# Mutating a nanobody against a putative MerR family transcription regulator

Target, a putative MerR family transcription regulator: MALPAQKQSAYLTPQELVQRWNGAVTTGTLANWRNQGKGPAYTKFGSRVRYKLESVEAYEAKNMIGANDNDER

Starting nanobody, numbered sequentially like the target: QVQLVESGGGLVRTGGSLRLSCAASGSGSGILFAKWYRQAPGLQREWIATINPFGFKEYASSVEGRFTGSRENEETVYLYLNNLEPEDTAVYYCEVLIYRTYENYWGQGTQVTVSS

Co-folded model of the target and the binder:
């Protein structure tokens, strides 16, 4: 039995990222952010958008450390 | 254990201003997303503002230009209400998503009353 690529980095679909954030954003919001150059880093596999879990975690952590009204790094 | 408290409501005249506060004490990890809602008597709850990560903010058209959201720190956000009108009379609620728990919490609401 051939196993899938078990050692690859975890990726989230836009829907899975919405689920991670318990609906605080929608997939439409994520799409708008991608068009605006905002939000977690993403990549495309063909036409499919994927968020590397590592990038999502970095985004979350950076928000906690550097967040304020006028600091948009 | 997270406790979410809204404050800052009160009675003001038309044209007045208030600052609402939403504090998530005991979170340990801080607020990742904050949203503000309001509910006037007999009406459905209405979304009015979102404070996204990195200070990006979104507003409902009914309040844009008059209301400003801000983040004070990891556990506290504000909503500045300016040029208030009687139609802004409502109970104002905040909803937050706490980092690491990834659960939403609601406050009890704070009453804003705008007189003529």
């Amino acid at each position: 039995m051939a196993l899938p690529a078990q050692k690859q980095s975890a990726y989230l679909t836009p829907q899975e990222l919405v689920q991670r954030w318990n609906g605080a954003v929608t997939t439409g919001t994520l799409a708008n952010w991608r068009n605006q150059g905002k939000g977690p880093a993403y990549t495309k596999f063909g036409s499919r958008v994927r968020y590397k879990l590592e990038s999502v975690e970095a985004y979350e952590a950076k928000n906690m450390i550097g967040a304020n009204d006028n600091d948009e790094r | 254990q997270v406790q979410l408290v809204e404050s800052g409501g009160g009675l003001v005249r038309t044209g007045g201003s208030l600052r609402l506060s939403c504090a998530a004490s005991g979170s340990g990890s801080g607020i990742l997303f904050a949203k503000w809602y309001r509910q006037a008597p007999g009406l459905q709850r209405e979304w009015i503002a979102t404070i996204n990560p990195f200070g990006f903010k979104e507003y409902a058209s009914s309040v844009e230009g008059r209301f400003t959201g801000s983040r004070e720190n990891e556990e506290t956000v504000y909503l500045y209400l300016n040029n208030l009108e009687p139609e802004d009379t409502a109970v104002y609620y905040c909803e937050v998503l706490i980092y690491r728990t990834y659960e939403n919490y609601w406050g009890q609401g704070t009453q804003v009353t705008v007189s003529s």

All structures and binding outcomes here were computed, and none came from an experiment.

## L32I + Y102W

In CDR1, Leu32 lay against the target's Trp21, Glu60 and Asn63. In CDR3, Tyr102 hydrogen-bonded to target Arg20 and Glu60 and leaned on Trp21. This mutant was a much weaker predicted binder than the starting design. It could not be placed reliably, perhaps partly because tryptophan lacks tyrosine's hydroxyl.

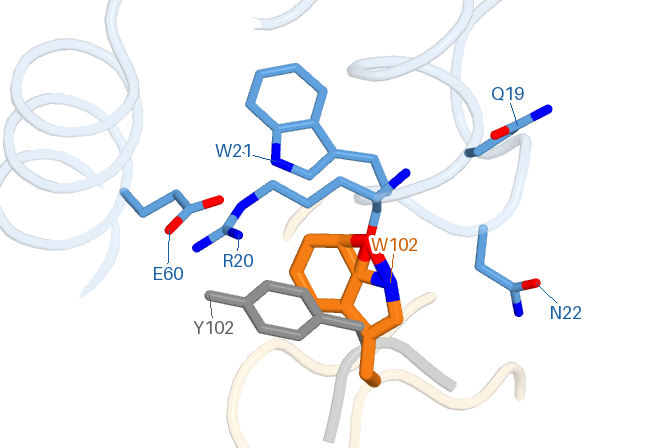
Y102W near target Arg20, Trp21 and Glu60, with the old side chain gray, the new one orange and target residues blue. These views use one predicted model apiece and draw its polar contacts as dashes; the text follows the consensus of the predictions, so the two can differ.

## N52H + P53F + N104S

CDR2's Asn52 touched target Trp33, and Pro53 touched target Tyr59 and Asn63. CDR3's Asn104 hydrogen-bonded to the target's Asn22 backbone. Applied together, the mutations were predicted to be detrimental. No dependable pose emerged, leaving the cause open.

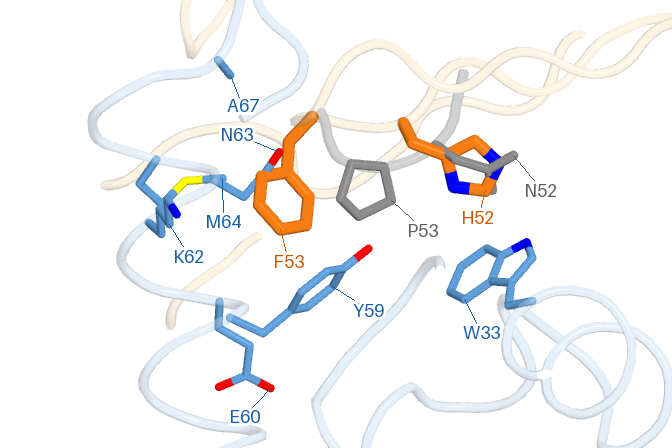
P53F and N52H, overlaid on the earlier pose, near target Trp33, Tyr59 and Asn63.

## N52F

Here only Asn52, beside target Trp33, changed. When N52F was introduced, the modelled complex was about as tight as before. The ring reached target Val25 and Thr29 as well as Trp33, so there seemed to be room but little to gain. The starting design was kept.

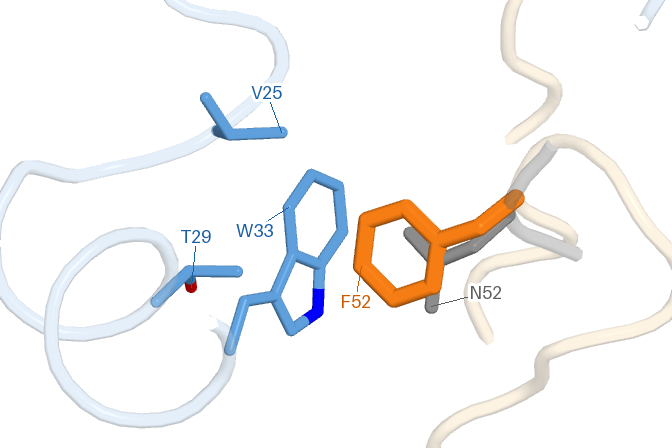
N52F beside target Val25, Thr29 and Trp33.

## S29V + G30V + Y102R

CDR1's Ser29 and Gly30 only grazed target Met64, while Tyr102 bridged target Arg20 and Glu60. With these mutations, the computed verdict was impairment. The pose was uncertain, but an arginine beside target Arg20 could have brought repulsion.

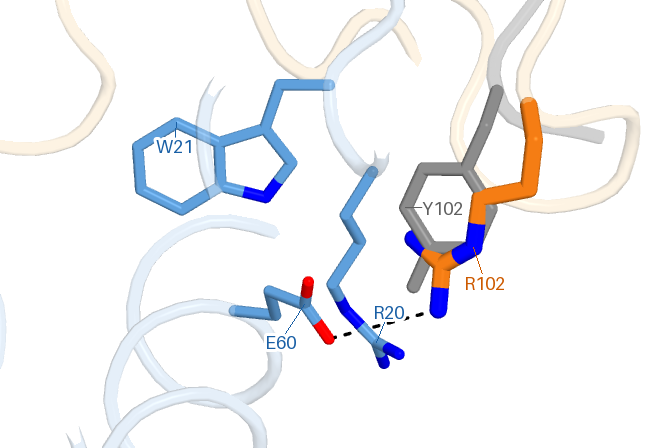
Y102R near target Arg20, Trp21 and Glu60.

## P53L

Pro53 nestled against the target's Tyr59 and Asn63. With leucine there, predicted binding suffered. No trustworthy pose was found; proline's compact, rigid ring may help shape CDR2.

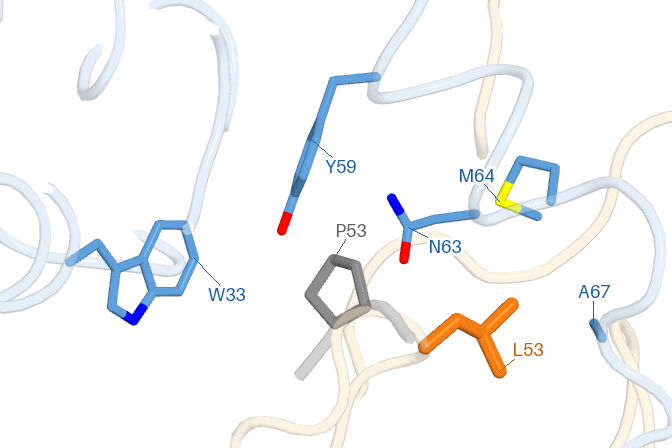
P53L near target Tyr59 and Asn63.

## F54E + E58D

In CDR2, Phe54 contacted target Tyr59, Lys62 and Asn63, while Glu58 brushed target Trp33. Predicted binding went up, making this mutant the best design so far.

In a shifted pose, Glu54 lay against target Lys38 and hydrogen-bonded to Tyr59 and the Gly39 backbone, while Asp58 had no stable partner. The binder's Ile31 gained a backbone hydrogen bond with target Ile65, though its Phe33 left target Trp33. A carboxylate plausibly suited this lysine-flanked patch, but neither mutation was tested alone.

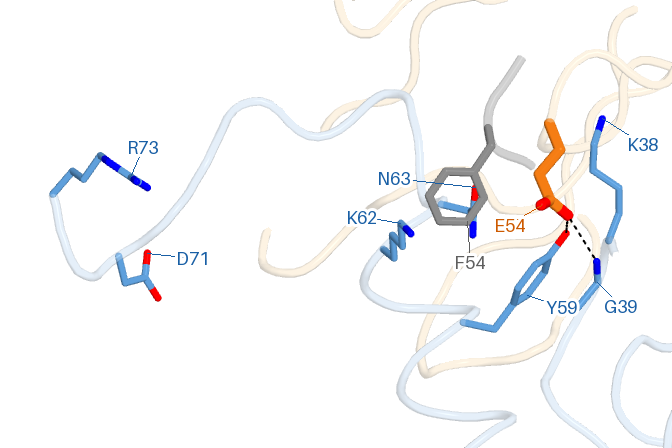
F54E among target Lys38, Gly39, Tyr59 and Lys62.

## I31M

CDR1's Ile31 rested on target Ile65, and their backbones were hydrogen-bonded. As a variant of the best design so far, I31M was a stronger predicted binder and was carried forward.

Met31 kept both interactions. The binder's Phe33 regained target Trp33, and its Lys35 and framework Arg71 bonded to the backbones of target Ala24 and Met64, respectively. An unbranched, flexible side chain may have let the loop settle.

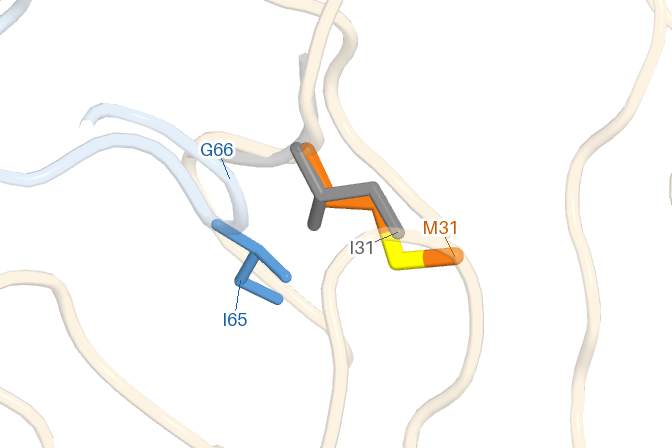
I31M beside target Ile65 and Gly66.

## G30R + M31I

Gly30 skimmed target Met64 and Ile65, and Met31 held Ile65. Applied to this binder, the pair was predicted to be detrimental. Arg30 lay against Met64, but Ile31 lost Ile65, and the binder's Glu54 and Arg71 lost hydrogen bonds. Undoing the helpful methionine probably contributed.

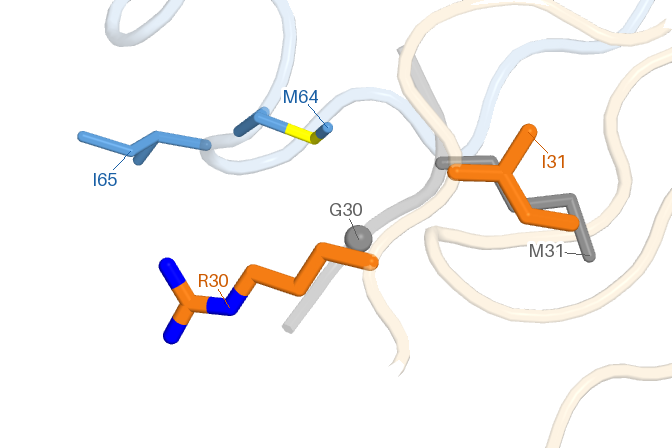
M31I and G30R near target Met64 and Ile65.

## G30I + E54W + Y102M + N104F

Gly30 made only glancing contact, but Glu54 hydrogen-bonded to target Gly39 and Tyr59, Tyr102 to Arg20 and Glu60, and Asn104 to Asn22. When the mutations were introduced, the predicted complex was far weaker. It had no reliable pose, plausibly because hydrophobic side chains had replaced polar ones in both CDR2 and CDR3.

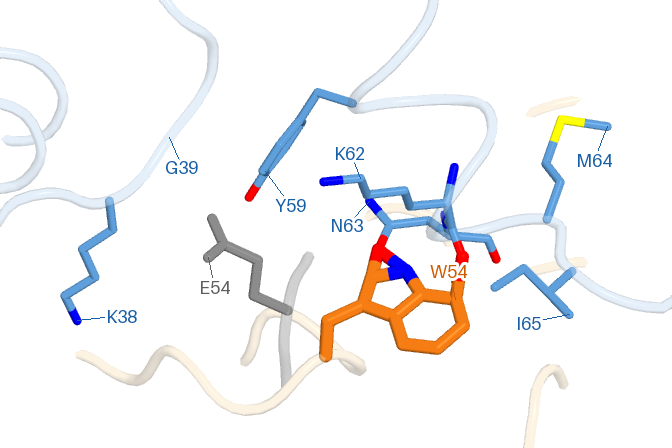
E54W near target Lys38, Gly39 and Tyr59.

## N52D

Asn52 still sat against target Trp33. With N52D alone, the computed verdict was severe impairment. Asp52 kept Trp33 and added a salt bridge to target Lys38, so the contacts did not explain the loss. In this setting, the new ion pair may not have repaid the cost of stripping water from a carboxylate.

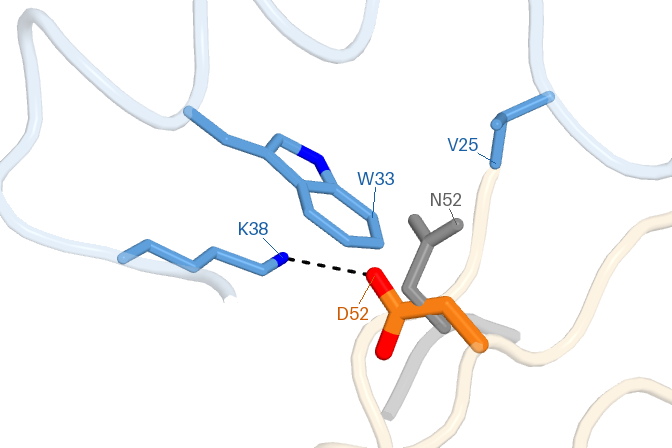
N52D near target Val25, Trp33 and Lys38.

## G30R + M31I + F56Y

Gly30 and Met31 faced target Met64 and Ile65, and CDR2's Phe56 lay against target Trp33 and Lys38. Predicted binding suffered. The pose moved, Tyr56 kept only Lys38, and Arg30 and Ile31 merely brushed Met64. As with G30R + M31I, losing the hold on Ile65 may have mattered.

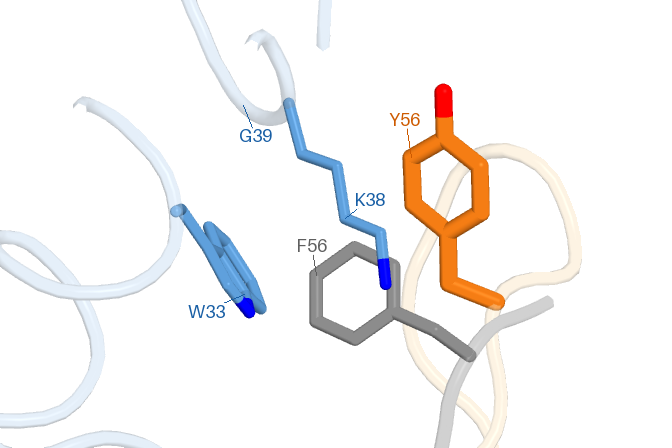
F56Y near target Trp33, Lys38 and Gly39.

## G28S + G30R + L97I + R100K

CDR1's Gly28 and CDR3's Arg100 had no lasting target contacts. Gly30 grazed target Met64 and Ile65, and CDR3's Leu97 touched target Trp21. Predicted binding went up, and all four mutations were carried forward.

The binder repositioned, with Arg30 skimming the target from Glu60 to Met64, Ile97 making only light contact, and Ser28 and Lys100 unengaged. Tyr102 gained target Trp21 and a backbone hydrogen bond to Asn22, perhaps offsetting Met31's loss of Ile65. No single mutation could be credited.

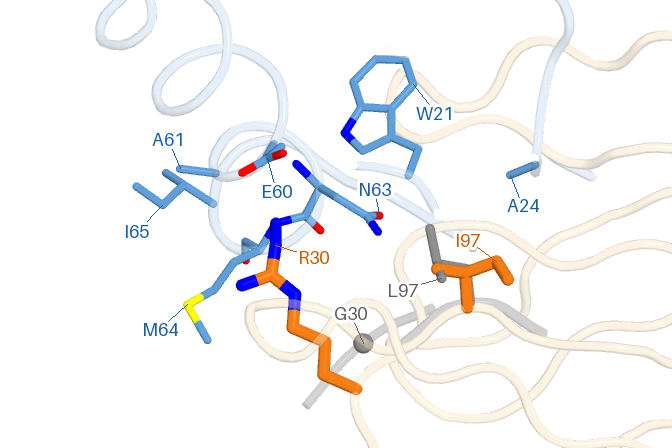
L97I and G30R near target Trp21, Ala24, Glu60 and Met64.

## N52D + F56Y + K57V

In CDR2, Asn52 touched target Trp33, Phe56 touched Trp33 and Lys38, and Lys57 had no consistent partner. This mutant was a stronger predicted binder and became the best design so far.

The pose shifted, and Asp52 now hydrogen-bonded to target Tyr59 while touching Trp33. Tyr56 kept Lys38, and Val57 stayed free. The binder's Pro53 gained a backbone hydrogen bond to target Asn63, though Glu54 lost its bond to Gly39. Since N52D alone had hurt an earlier design, aspartate's value seemed to depend on its neighbors and the pose.

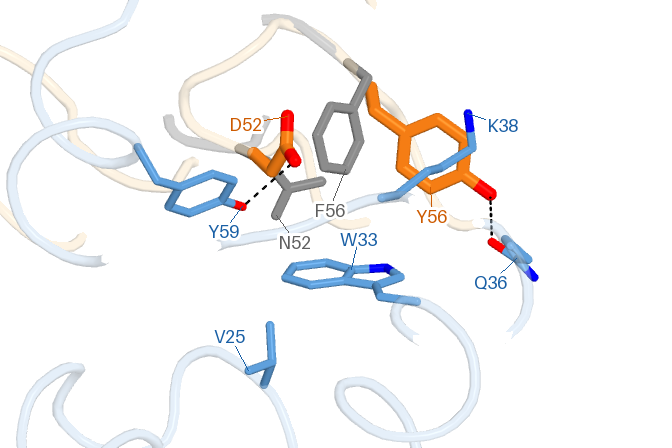
F56Y and N52D near target Trp33, Lys38 and Tyr59.

## L32F + T50S + D52F + P53F

Leu32 touched target Glu60, and CDR2's Thr50 grazed Ala24. Asp52 bonded to target Tyr59, and Pro53 contacted Tyr59, Glu60 and Asn63. Applied together, the mutations were predicted to be highly detrimental.

All the new rings found contacts in an altered pose, while Ser50 found none. However, the hydrogen bonds from positions 52 and 53 disappeared, as did those from Glu54 to target Asn63 and Asp58 to target Trp33. The added bulk probably displaced CDR2.

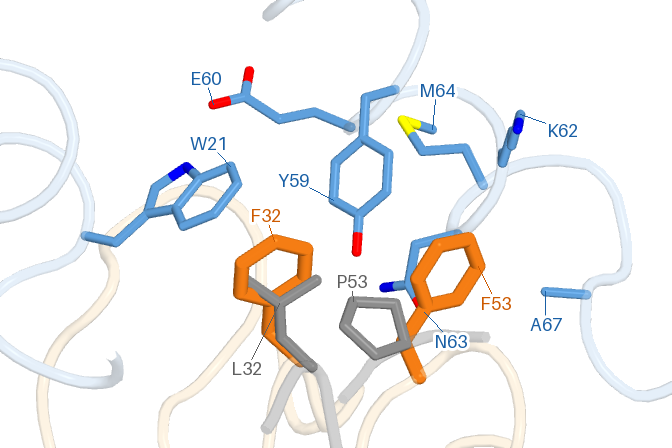
P53F and L32F near target Trp21, Tyr59, Glu60 and Asn63.

## F33L + G55P

CDR1's Phe33 filled a hydrophobic patch of target Trp21, Ala24, Val25 and Trp33, and CDR2's Gly55 brushed target Asn63. When the pair was introduced, the modelled complex was much weaker. The pose was unresolved; leucine may have underfilled the patch, or proline may have strained the loop.

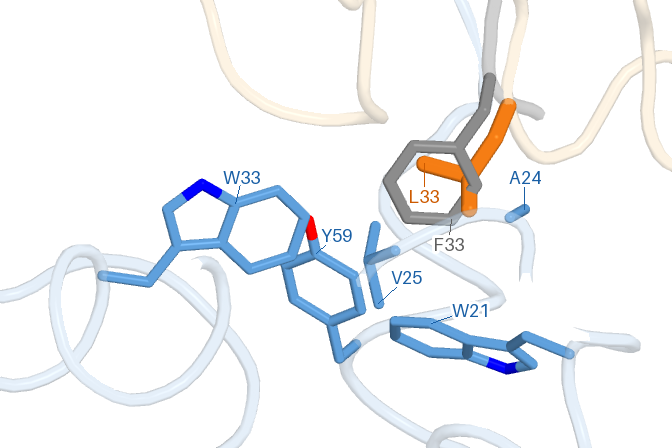
F33L near target Trp21, Ala24, Val25 and Trp33.

## Y102D

Tyr102 hydrogen-bonded to target Arg20, Glu60 and, through its backbone, Asn22, while resting on Trp21. With Y102D, the computed verdict was major impairment, and no credible pose remained. This lone mutation isolated the tyrosine's importance. Aspartate presumably lacked the reach and ring surface, and it put a negative charge near Glu60.

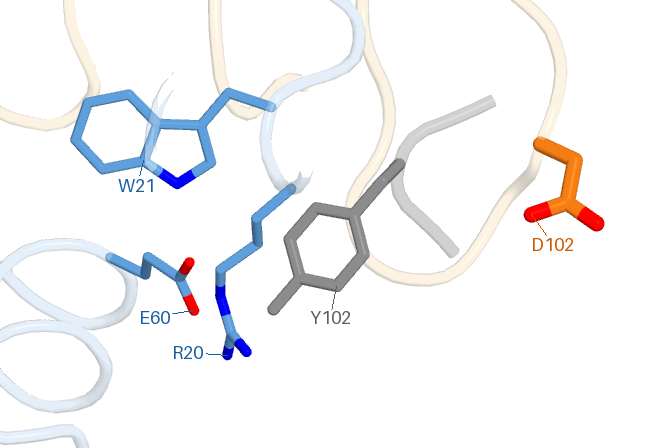
Y102D, overlaid on the earlier pose, near target Arg20, Trp21 and Glu60.

## F33Y + G55D + Y102S + N104D

Phe33 occupied the hydrophobic patch, Gly55 skimmed target Asn63, and Tyr102 and Asn104 bonded to the target around Arg20 and Asn22. Predicted binding suffered badly. The mutant could not be positioned with confidence. Losing Tyr102 might have been enough, so the other mutations could not be judged.

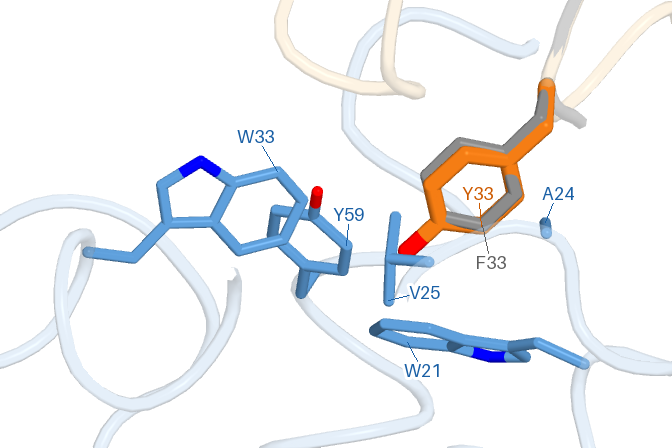
F33Y, overlaid on the earlier pose, near target Trp21, Val25 and Trp33.

## D58V + Y102N + E103I

Asp58 hydrogen-bonded to target Trp33, Tyr102 spanned target Arg20 and Glu60, and CDR3's Glu103 grazed Asn22. Predicted binding went down sharply. Val58 only brushed Trp33, Asn102 only brushed Arg20 and Asn22, and Ile103 had no stable contact. Hydrogen bonds lost in both loops were the likely cause.

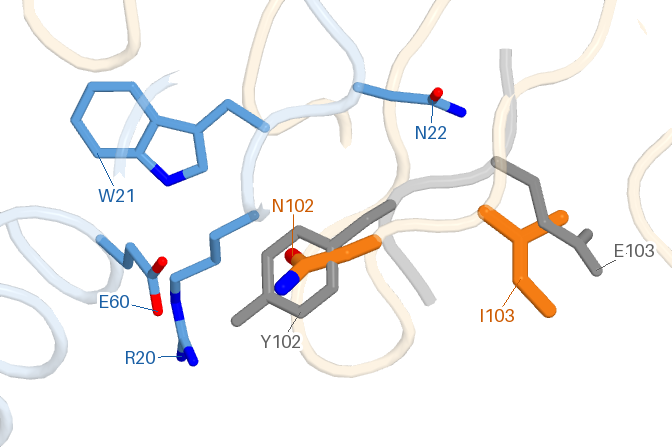
Y102N and E103I near target Arg20, Trp21, Asn22 and Glu60.

## The final design and what this target wants

The best design overall carried G28S + G30R + I31M + N52D + F54E + F56Y + K57V + E58D + L97I + R100K. It had a confidently modelled interface and was predicted to bind far better than the starting nanobody.

Final sequence: QVQLVESGGGLVRTGGSLRLSCAASGSSSRMLFAKWYRQAPGLQREWIATIDPEGYVDYASSVEGRFTGSRENEETVYLYLNNLEPEDTAVYYCEVIIYKTYENYWGQGTQVTVSS

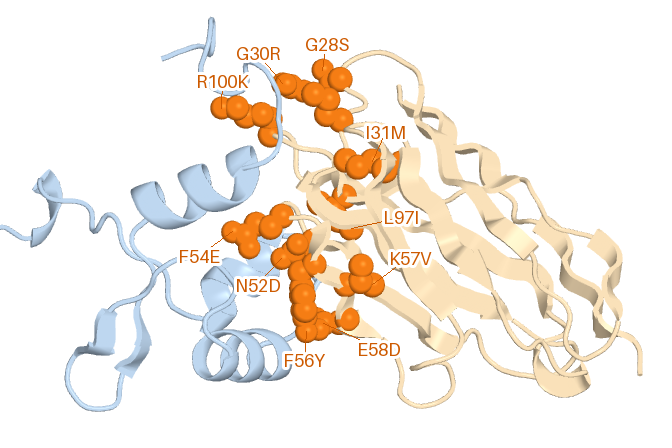
The final complex, with the target pale blue, the binder pale orange and the side chains that differ from the start as orange spheres.

The predictions favored tyrosine at binder position 102, with its ring against target Trp21 and hydrogen bonds to the helical residues Arg20 and Glu60. Every mutant that replaced it fared worse. They also favored keeping Phe33 on the target's Trp21, Ala24, Val25 and Trp33, and Asn104 bonded to target Asn22, although neither was changed alone.

In CDR2, they favored a compact Pro53 among polar neighbors. In the final model, Asp52 bonded to target Tyr59, Asp58 to target Trp33, and the backbones of Pro53 and Glu54 to target Asn63. In CDR1, methionine was preferred to isoleucine at 31, and Arg30 ended up against target Met64 and Ile65.

The predictions argued against bulky residues at 53 and against trading hydrogen-bonding side chains for hydrophobic ones in bulk. They also discouraged counting on an added charge in isolation, since Asp52 was favored only as part of a combination, in a later design.